# Fitting a minibinder to a glutaredoxin domain

Let's begin with the surface our binder covers: a patch of helices and loops, with valines and tyrosines among polar and positively charged side chains. It belongs to a glutaredoxin domain-containing protein from Panagrolaimidae. Nothing here is measured; structures and outcomes alike are computed predictions.

The target: MGNSIGSKVNNEQIQKEIDDYPVVMYTKPHCGYCKMAKNLLNEEKILFKERDLDLAEATNPEGYQAYVNGLVYTTRQTTVPQIFICGRFIGGYTELYNLREAQELFKSLDECSYKYDPVV

Our 73-residue starting binder: SNTSKPEDDEIFEEASKLMIEAMDDIENPTEEQREKAKELIELLKNSNIEKEVKDFYIEILEDILKKIDEKQS

Co-folded model of the target and the binder:
């Protein structure tokens, strides 16, 4: 049971999104650390899916509160960026930077590459 | 039915709203936000909301208060 208040905490949508792609990042506009995190991934040539929270609110205003509740319930953090690798929350920019500097970034990605390798 | 307590849905909604405001990187926290967080923590403690959910929101609200106090000091 991941969601005891169903319609109020959309944990299921969050789980679907973070499992949908090897790297998923939740962002807001005008977020400096979000820009730095995106730049880091681009430098490493790592593709990612961005979930802009302001766009999410504009797209589904009535569902937005449950969506953000699901996100924060999953991560226990209220700051952005919120970065997932292979469905695991790694943190924000500082944690992503530390993974790269420890040479663990691509190792983390290998945990799910077979699950998300497109067969086209 | 007919009670003097705020409904659990109202408590949950207000806690969620304040959490969302905190995600906007509160640079100028207001005394209203501080007082609302304190009020919501007490309401959550006295609510019928499932324990895991209320403990989650209390943890988040307490962290928000800590961040506000650090900016105000």
């Amino acid at each position: 049971m991941g969601n005891s208040i169903g319609s109020k905490v959309n944990n299921e949508q969050i789980q679907k999104e973070i499992d949908d792609y090897p790297v998923v990042m939740y962002t807001k506009p005008h977020c400096g650390y979000c820009k730095m995190a995106k730049n880091l991934l681009n430098e490493e040539k790592i593709l990612f899916k961005e979930r802009d929270l302001d766009l999410a609110e504009a797209t589904n205003p009535e569902g937005y509160q449950a969506y953000v509740n699901g996100l924060v319930y999953t991560t226990r953090q209220t700051t952005v960026p919120q970065i997932f690798i292979c469905g695991r929350f790694i943190g924000g920019y500082t944690e992503l930077y530390n993974l790269r500097e420890a040479q663990e970034l691509f190792k983390s990605l290998d945990e799910c590459s077979y699950k998300y390798d497109p067969v086209v | 039915s007919n009670t003097s307590k705020p409904e659990d849905d109202e408590i949950f909604e207000e806690a969620s709203k304040l959490m969302i405001e905190a995600m906007d990187d509160i640079e100028n926290p207001t005394e209203e936000q501080r007082e609302k967080a304190k009020e919501l923590i007490e309401l959550l403690k006295n609510s019928n909301i499932e324990k895991e959910v209320k403990d989650f929101y209390i943890e988040i609200l307490e962290d928000i208060l800590k961040k506000i106090d650090e900016k105000q000091s």

Every edit is on the binder, and each trial is compared with the best design so far, the baseline.

## p.Glu13Asp + p.Ala22Tyr

In helix 1, Glu13 grazes target Gln65 and Ala22 grazes target Thr78. If we apply both edits, predicted binding rises sharply, and this becomes the baseline.

Asp13 now hydrogen-bonds to target Gln65, Tyr22 and binder Ile64 meet target Thr78, and binder Ile26 reaches target Thr79. Better loop coverage may help, as may the new bond.

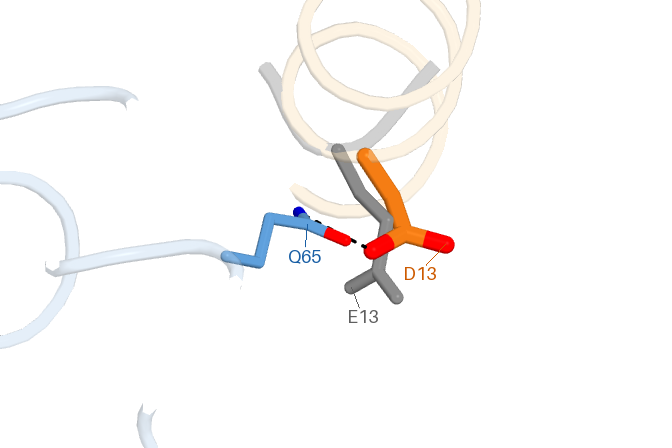
Here is p.Glu13Asp beside target Gln65, with the old side chain gray, the new orange and the target blue. Here and below, any dashes link polar atoms that lie close in one sampled model; the text follows the consensus of the predictions, so the two can differ.

## p.Met19Glu + p.Ile64Val

Met19, in helix 1, lies against target Val68, Asn69 and Val72; Ile64, in helix 3, touches target Thr78. The computed call for this pair: far worse.

No reliable bound arrangement emerges. Placing a charge against two valines is a plausible cause.

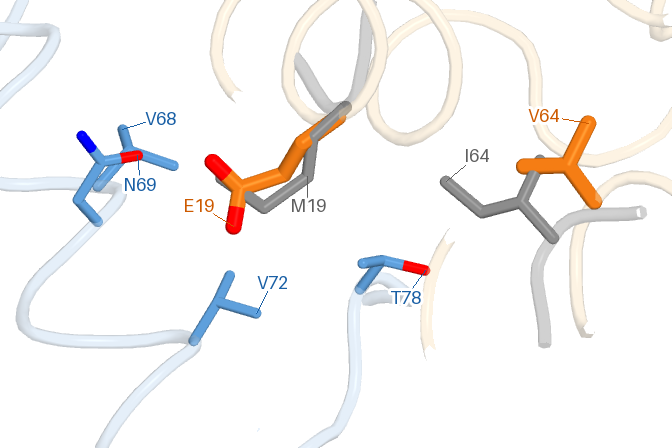
We see p.Met19Glu + p.Ile64Val with target Val68, Asn69, Val72 and Thr78.

## p.Met23Asn + p.Glu59Asp

Helix 1's Met23 covers target Val68, Val72 and Thr78, while helix 3's Glu59 forms a salt bridge with target Arg76. Following these edits, the target is predicted to be bound far more weakly.

The binder's placement is uncertain. Asparagine presumably offers too little nonpolar surface, and aspartate may lack reach.

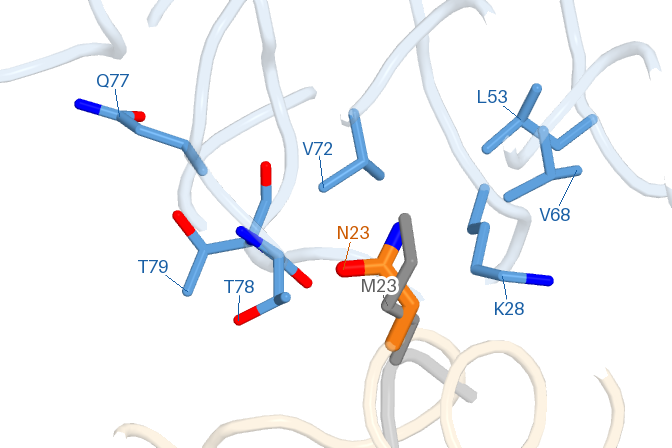
This overlays p.Met23Asn on the baseline pose, near target Val68, Val72 and Thr78.

## p.Asp13His + p.Ile60Glu

Asp13 hydrogen-bonds to target Gln65, and Ile60, in helix 3, rests on target Val72 and Arg76. When both edits enter the baseline, modelled binding is greatly weakened.

We have no dependable contacts to read, but I suspect a carboxylate sits poorly against that valine.

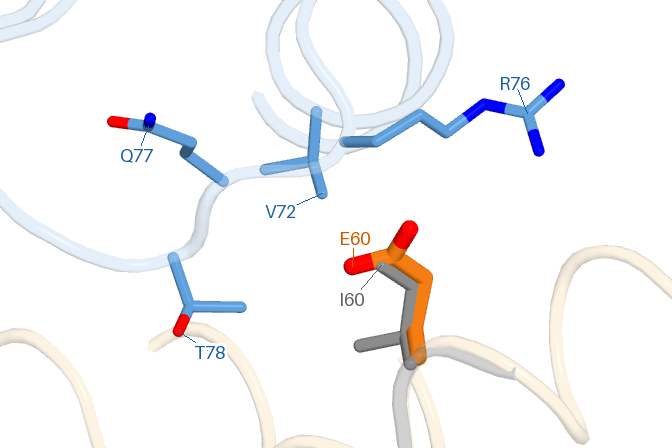
Laid onto the baseline pose, p.Ile60Glu appears with target Val72 and Arg76.

## p.Ile26Pro + p.Val53Leu

Loop residue Ile26 touches target Thr79, and Val53, in helix 3, touches target Ile5. Given these edits, we expect improved binding, and both carry forward.

Each keeps its partner, while binder Ile64 leaves target Thr78, so the contacts don't explain the gain. Proline might stiffen the loop, and leucine generally suits helices better than valine.

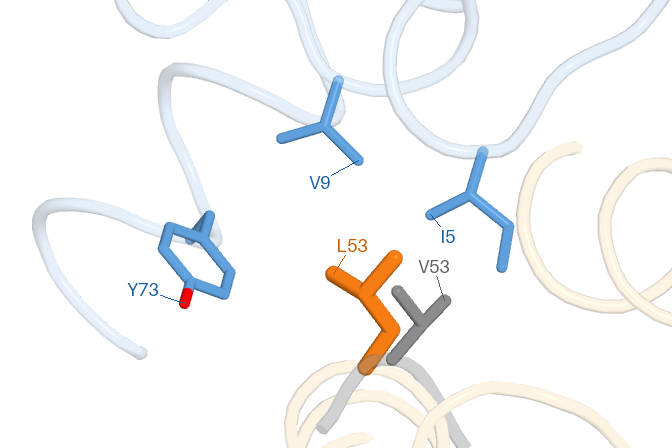
Target Ile5, Val9 and Tyr73 accompany p.Val53Leu.

## p.Phe12Glu + p.Phe56Gln

Phe12, in helix 1, leans on target Lys8; Phe56, in helix 3, spans target Val72, Tyr73 and Arg76. In the prediction, this variant looks like a far worse binder.

It finds no convincing placement. Replacing two rings with polar groups probably removes too much hydrophobic surface.

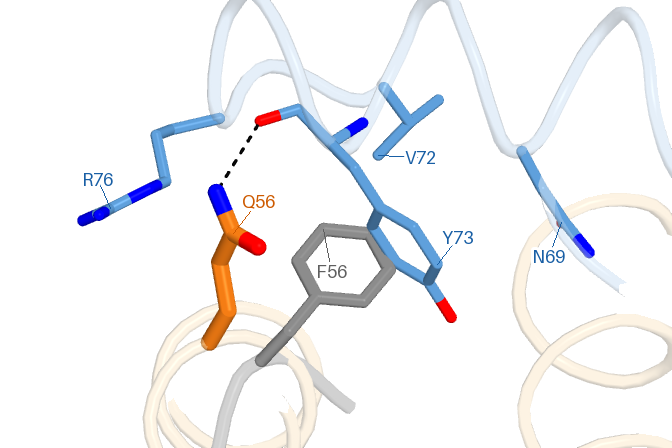
Here p.Phe56Gln is drawn with target Val72, Tyr73 and Arg76.

## p.Phe12Leu + p.Met19Arg

Again Phe12 starts on target Lys8, and Met19 on target Val68, Asn69 and Val72. If we make these substitutions, predicted binding drops steeply.

The bound geometry is unresolved. Arginine is long like methionine, but its charged tip may be costly beside valines.

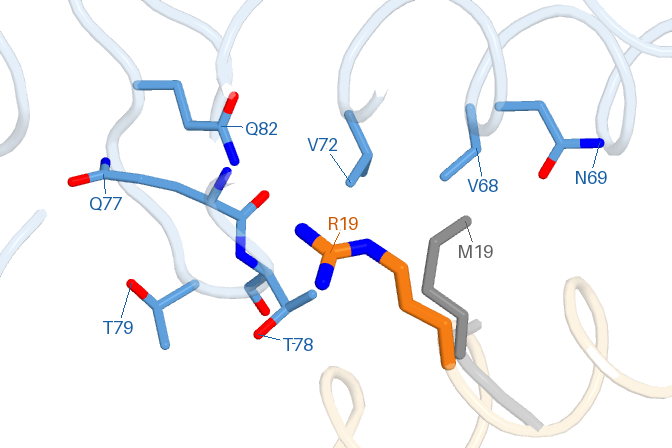
On the baseline pose, we see p.Met19Arg near target Val68, Asn69 and Val72.

## p.Phe12Asp + p.Ile20Gly

Phe12 touches target Lys8, and Ile20, further along helix 1, fits against target Tyr64, Gln65 and Val68. The computed call here: far worse.

Asp12 still touches the lysine and binder Ile64 regains target Thr78, but Gly20 holds nothing steadily and binder Asp13 loses its hydrogen bond. Glycine likely costs both packing and helix stability.

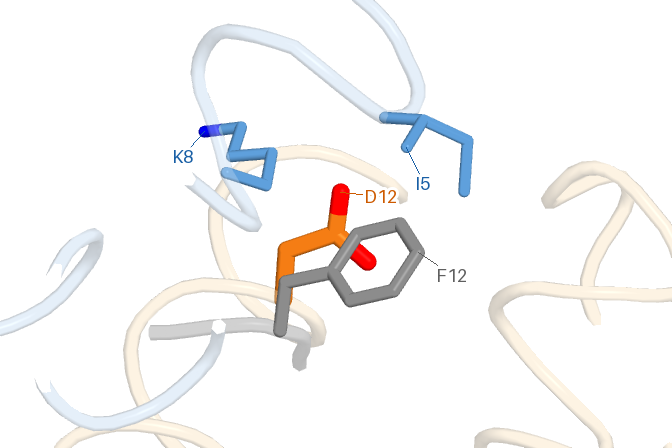
This is p.Phe12Asp with target Ile5 and Lys8.

## p.Ser16Glu + p.Glu59Lys

Ser16, in helix 1, touches target Gln65 and hydrogen-bonds to target Asn69; Glu59 pairs with target Arg76. Following these edits, the target is expected to be bound much less well.

Glu16 keeps serine's contacts, but Lys59 loses the salt bridge. Binder Asp13 loses its hydrogen bond and Met19 some packing, although binder Leu53 gains contacts. Both charge reversal and crowding at position 16 could contribute.

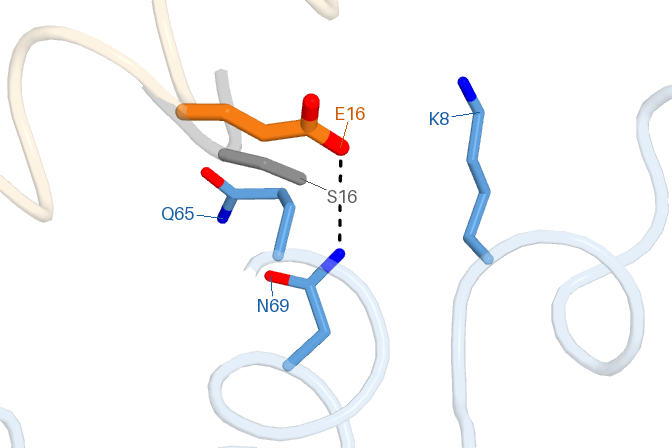
Target Lys8, Gln65 and Asn69 accompany p.Ser16Glu.

## p.Phe12Ala + p.Gln72Leu

Phe12 rests on target Lys8, while Gln72, late in helix 3, has no lasting target contact. When we introduce this pair, predicted binding improves, giving a new baseline.

Ala12 only brushes the lysine, and Leu72 stays off the interface. Binder Ile64 regains target Thr78, and binder Phe56 leaves target Arg76. These contacts offer no clear explanation, though both new residues favor helices and the ring at position 12 seems dispensable.

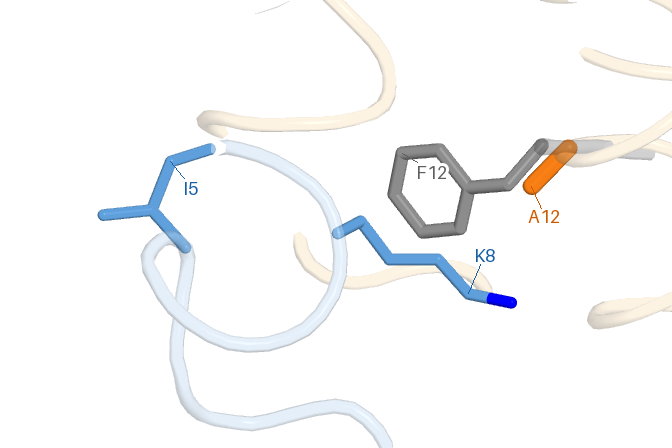
We see p.Phe12Ala beside target Ile5 and Lys8.

## p.Glu50Arg + p.Ile64Val

Loop residue Glu50 skims target Asn3, and Ile64 sits on target Thr78. Given these edits, we expect essentially unaltered binding, so the baseline stays.

Arg50 hydrogen-bonds to the backbone of target Ser4 and touches target Ile5. However, Val64 scarcely reaches the threonine, and binder Asp9's salt bridge with target Lys8 becomes simple packing. Gains and losses may cancel.

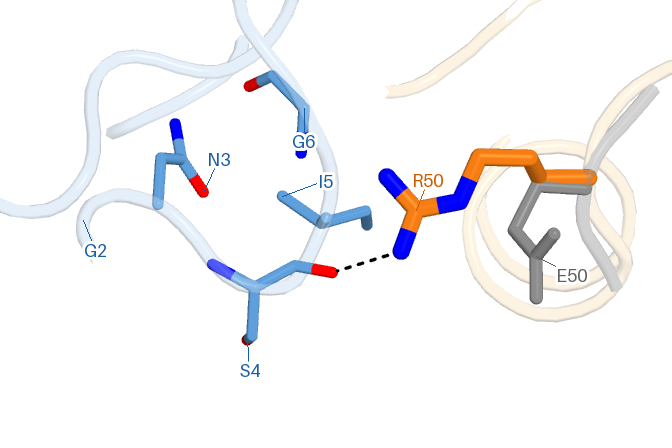
Here is p.Glu50Arg with target Asn3, Ser4 and Ile5.

## p.Tyr22Gly + p.Met23Phe

Tyr22 and Met23 share target Thr78, and the methionine also covers target Val68 and Val72. As modelled, this variant looks like a much poorer binder.

The binder shifts, and neither new residue keeps steady contact. Its Ile20 gains partners while its Met19 loses some. Stripping one side chain and enlarging its neighbor probably spoils the fit.

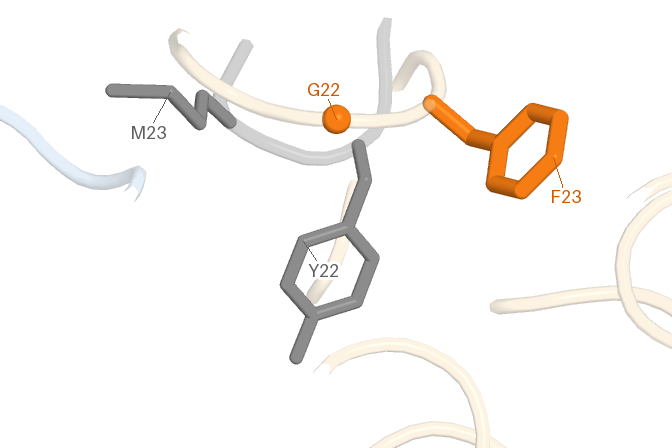
This shows p.Tyr22Gly + p.Met23Phe, with the baseline binder laid onto the variant's pose.

## p.Ser16Arg + p.Phe56Ile

Ser16 meets target Gln65 and Asn69, and Phe56 covers target Val72 and Tyr73. If both are replaced, computed binding falls a long way.

The pose moves. Arg16 retains a backbone hydrogen bond with target Asn69 but brings positive charge near target Lys8, which loses its bridge to binder Asp9. Ile56 trades target Val72 for Arg76. Repulsion and altered packing are both plausible causes.

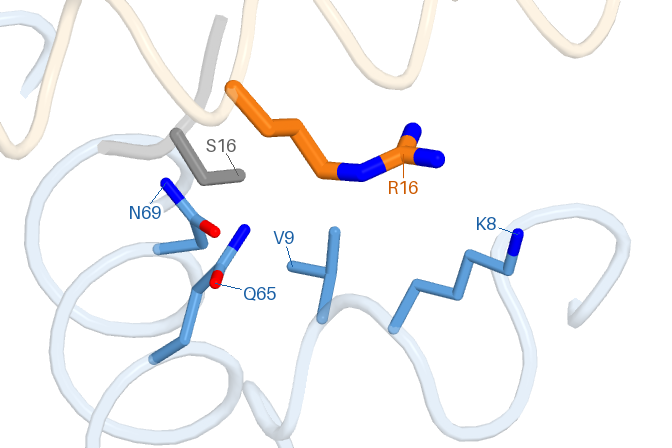
Target Lys8, Gln65 and Asn69 appear around p.Ser16Arg.

## p.Thr3Ser + p.Ile20Asp

Thr3, in the opening loop, grazes target Met1; Ile20 contacts target Tyr64, Gln65 and Val68. The predicted call: worse.

Ser3 has no steady partner. Asp20 bridges to target Lys28 and hydrogen-bonds to target Tyr64, yet approaches the negative target Glu57. Binder positions 20 and 23 both leave target Val68, and the new polar bonds apparently cannot repay the losses.

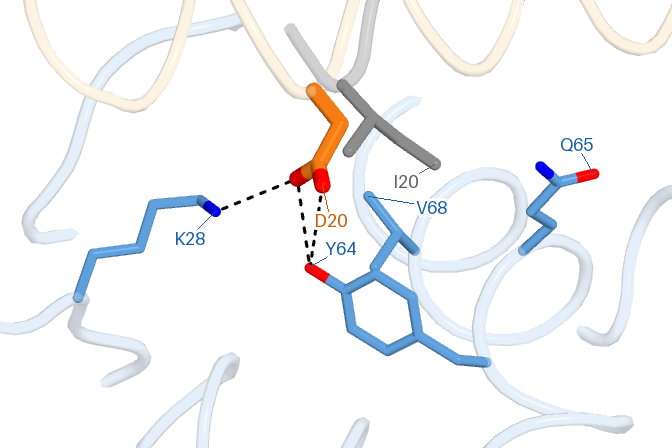
We see p.Ile20Asp with target Lys28, Tyr64, Gln65 and Val68.

## p.Asp13Glu + p.Met19Arg

Asp13 now bonds with target Lys8 and Gln65, while Met19 covers target Val68, Asn69 and Val72. Following these edits, the target is predicted to be held far less tightly.

Glu13 loses both bonds. Arg19 keeps methionine's partners, adds target Thr78 and hydrogen-bonds to target Asn69. Those extra contacts may not offset the lost bonds and the cost of taking a charge out of water.

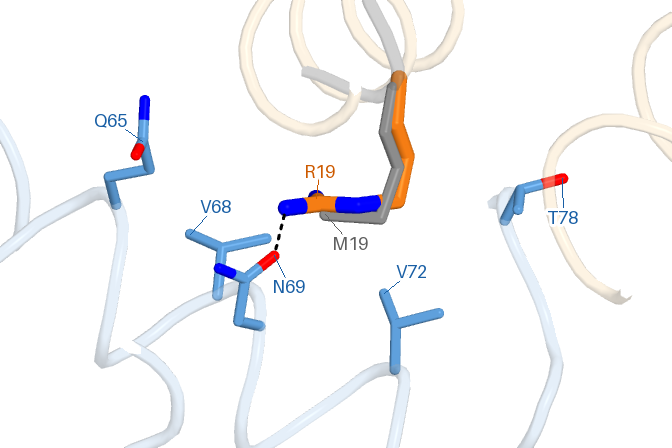
Here is p.Met19Arg among target Val68, Asn69, Val72 and Thr78.

## p.Met23Phe + p.Glu50Pro

Met23 lies on target Val68, Val72 and Thr78, and Glu50 just reaches target Asn3. When these edits go in, modelled binding weakens greatly.

Phe23 gains target Leu53, Thr79 and Val80 but gives up Val72; Pro50 brushes target Ser4. A rigid ring may fit less well than flexible methionine, though proline could also strain its loop.

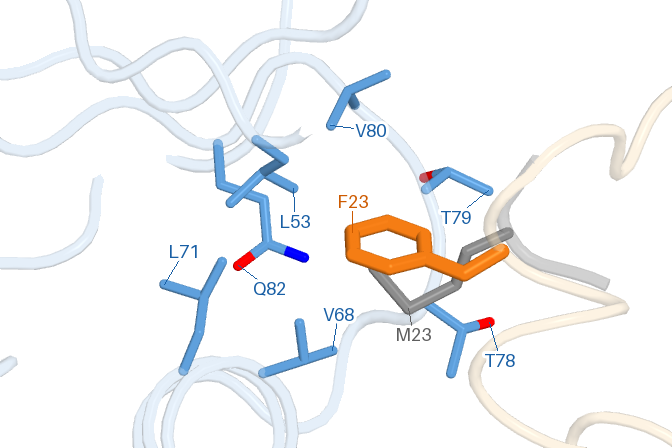
Target Leu53, Val68, Thr78, Thr79 and Val80 accompany p.Met23Phe.

## p.Asn2Glu + p.Phe56Ile

Loop residue Asn2 shares a backbone hydrogen bond with target Met1, and Phe56 touches target Val72 and Tyr73. Given this pair, we expect severely diminished binding.

Glu2 loses steady contact, Ile56 keeps only the tyrosine, and binder Asp9 loses its salt bridge. Isoleucine again misses the valine, suggesting that the ring's reach matters.

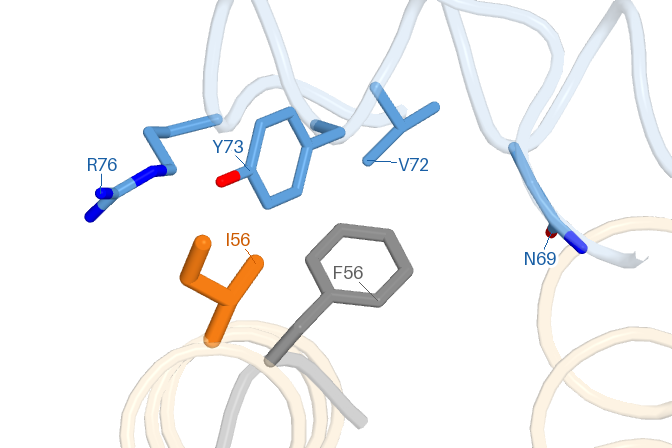
This is p.Phe56Ile with target Val72 and Tyr73.

## p.Asn2Ser + p.Met23Glu

Asn2 bonds to the backbone of target Met1; Met23 covers target Val68, Val72 and Thr78. By prediction, this variant looks far weaker than the baseline.

Ser2 lets go. Glu23 bridges to target Lys28 and touches target Thr78 and Thr79, but leaves both valines, while binder Asp13 and Met19 also lose contacts. A salt bridge seems a poor trade for that packing.

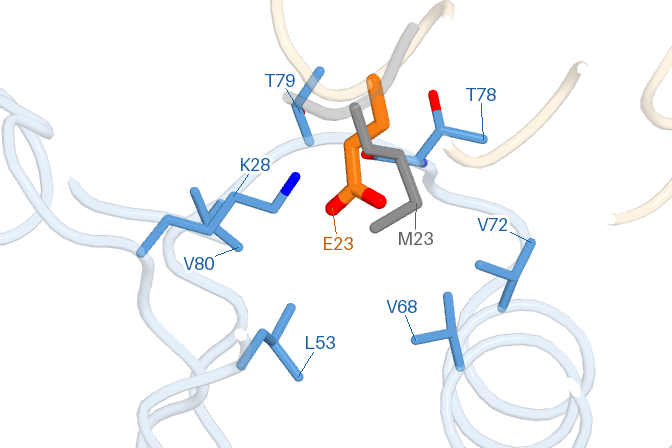
We see p.Met23Glu with target Lys28, Val68, Val72 and Thr78.

## What this target wants

The best design carries p.Phe12Ala + p.Glu13Asp + p.Ala22Tyr + p.Ile26Pro + p.Val53Leu + p.Gln72Leu, and is predicted to bind far better than the start.

Its sequence: SNTSKPEDDEIADEASKLMIEYMDDPENPTEEQREKAKELIELLKNSNIEKELKDFYIEILEDILKKIDEKLS

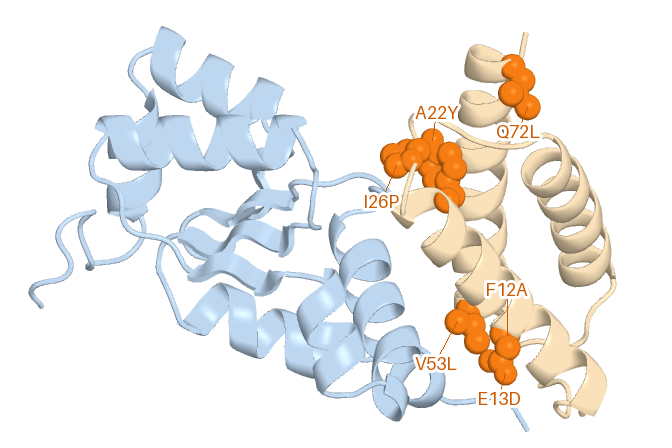
The whole complex shows the target in pale blue and the binder in pale orange, with side chains that differ from the start as orange spheres.

Because the edits come in pairs, each position's role is an inference. The predictions favor a hydrophobic cover over target Val68 and Val72: flexible methionines at binder positions 19 and 23, isoleucines at 20 and 60, and an aromatic ring at 56.

Around that center, they favor a small Ser16 bonding to target Asn69, Asp13 engaging target Lys8 and Gln65, and an acidic Glu59 facing target Arg76. At the edges, binder Tyr22 and Pro26 cover the target's threonine loop, binder Leu53 meets target Ile5, and alanine suffices at position 12.

They disfavor glycine in the binder's first helix, positive charge near target Lys8 or Arg76, and a ring at binder position 23. Above all, they favor keeping charged side chains out of the hydrophobic center, even when those offer a new bond.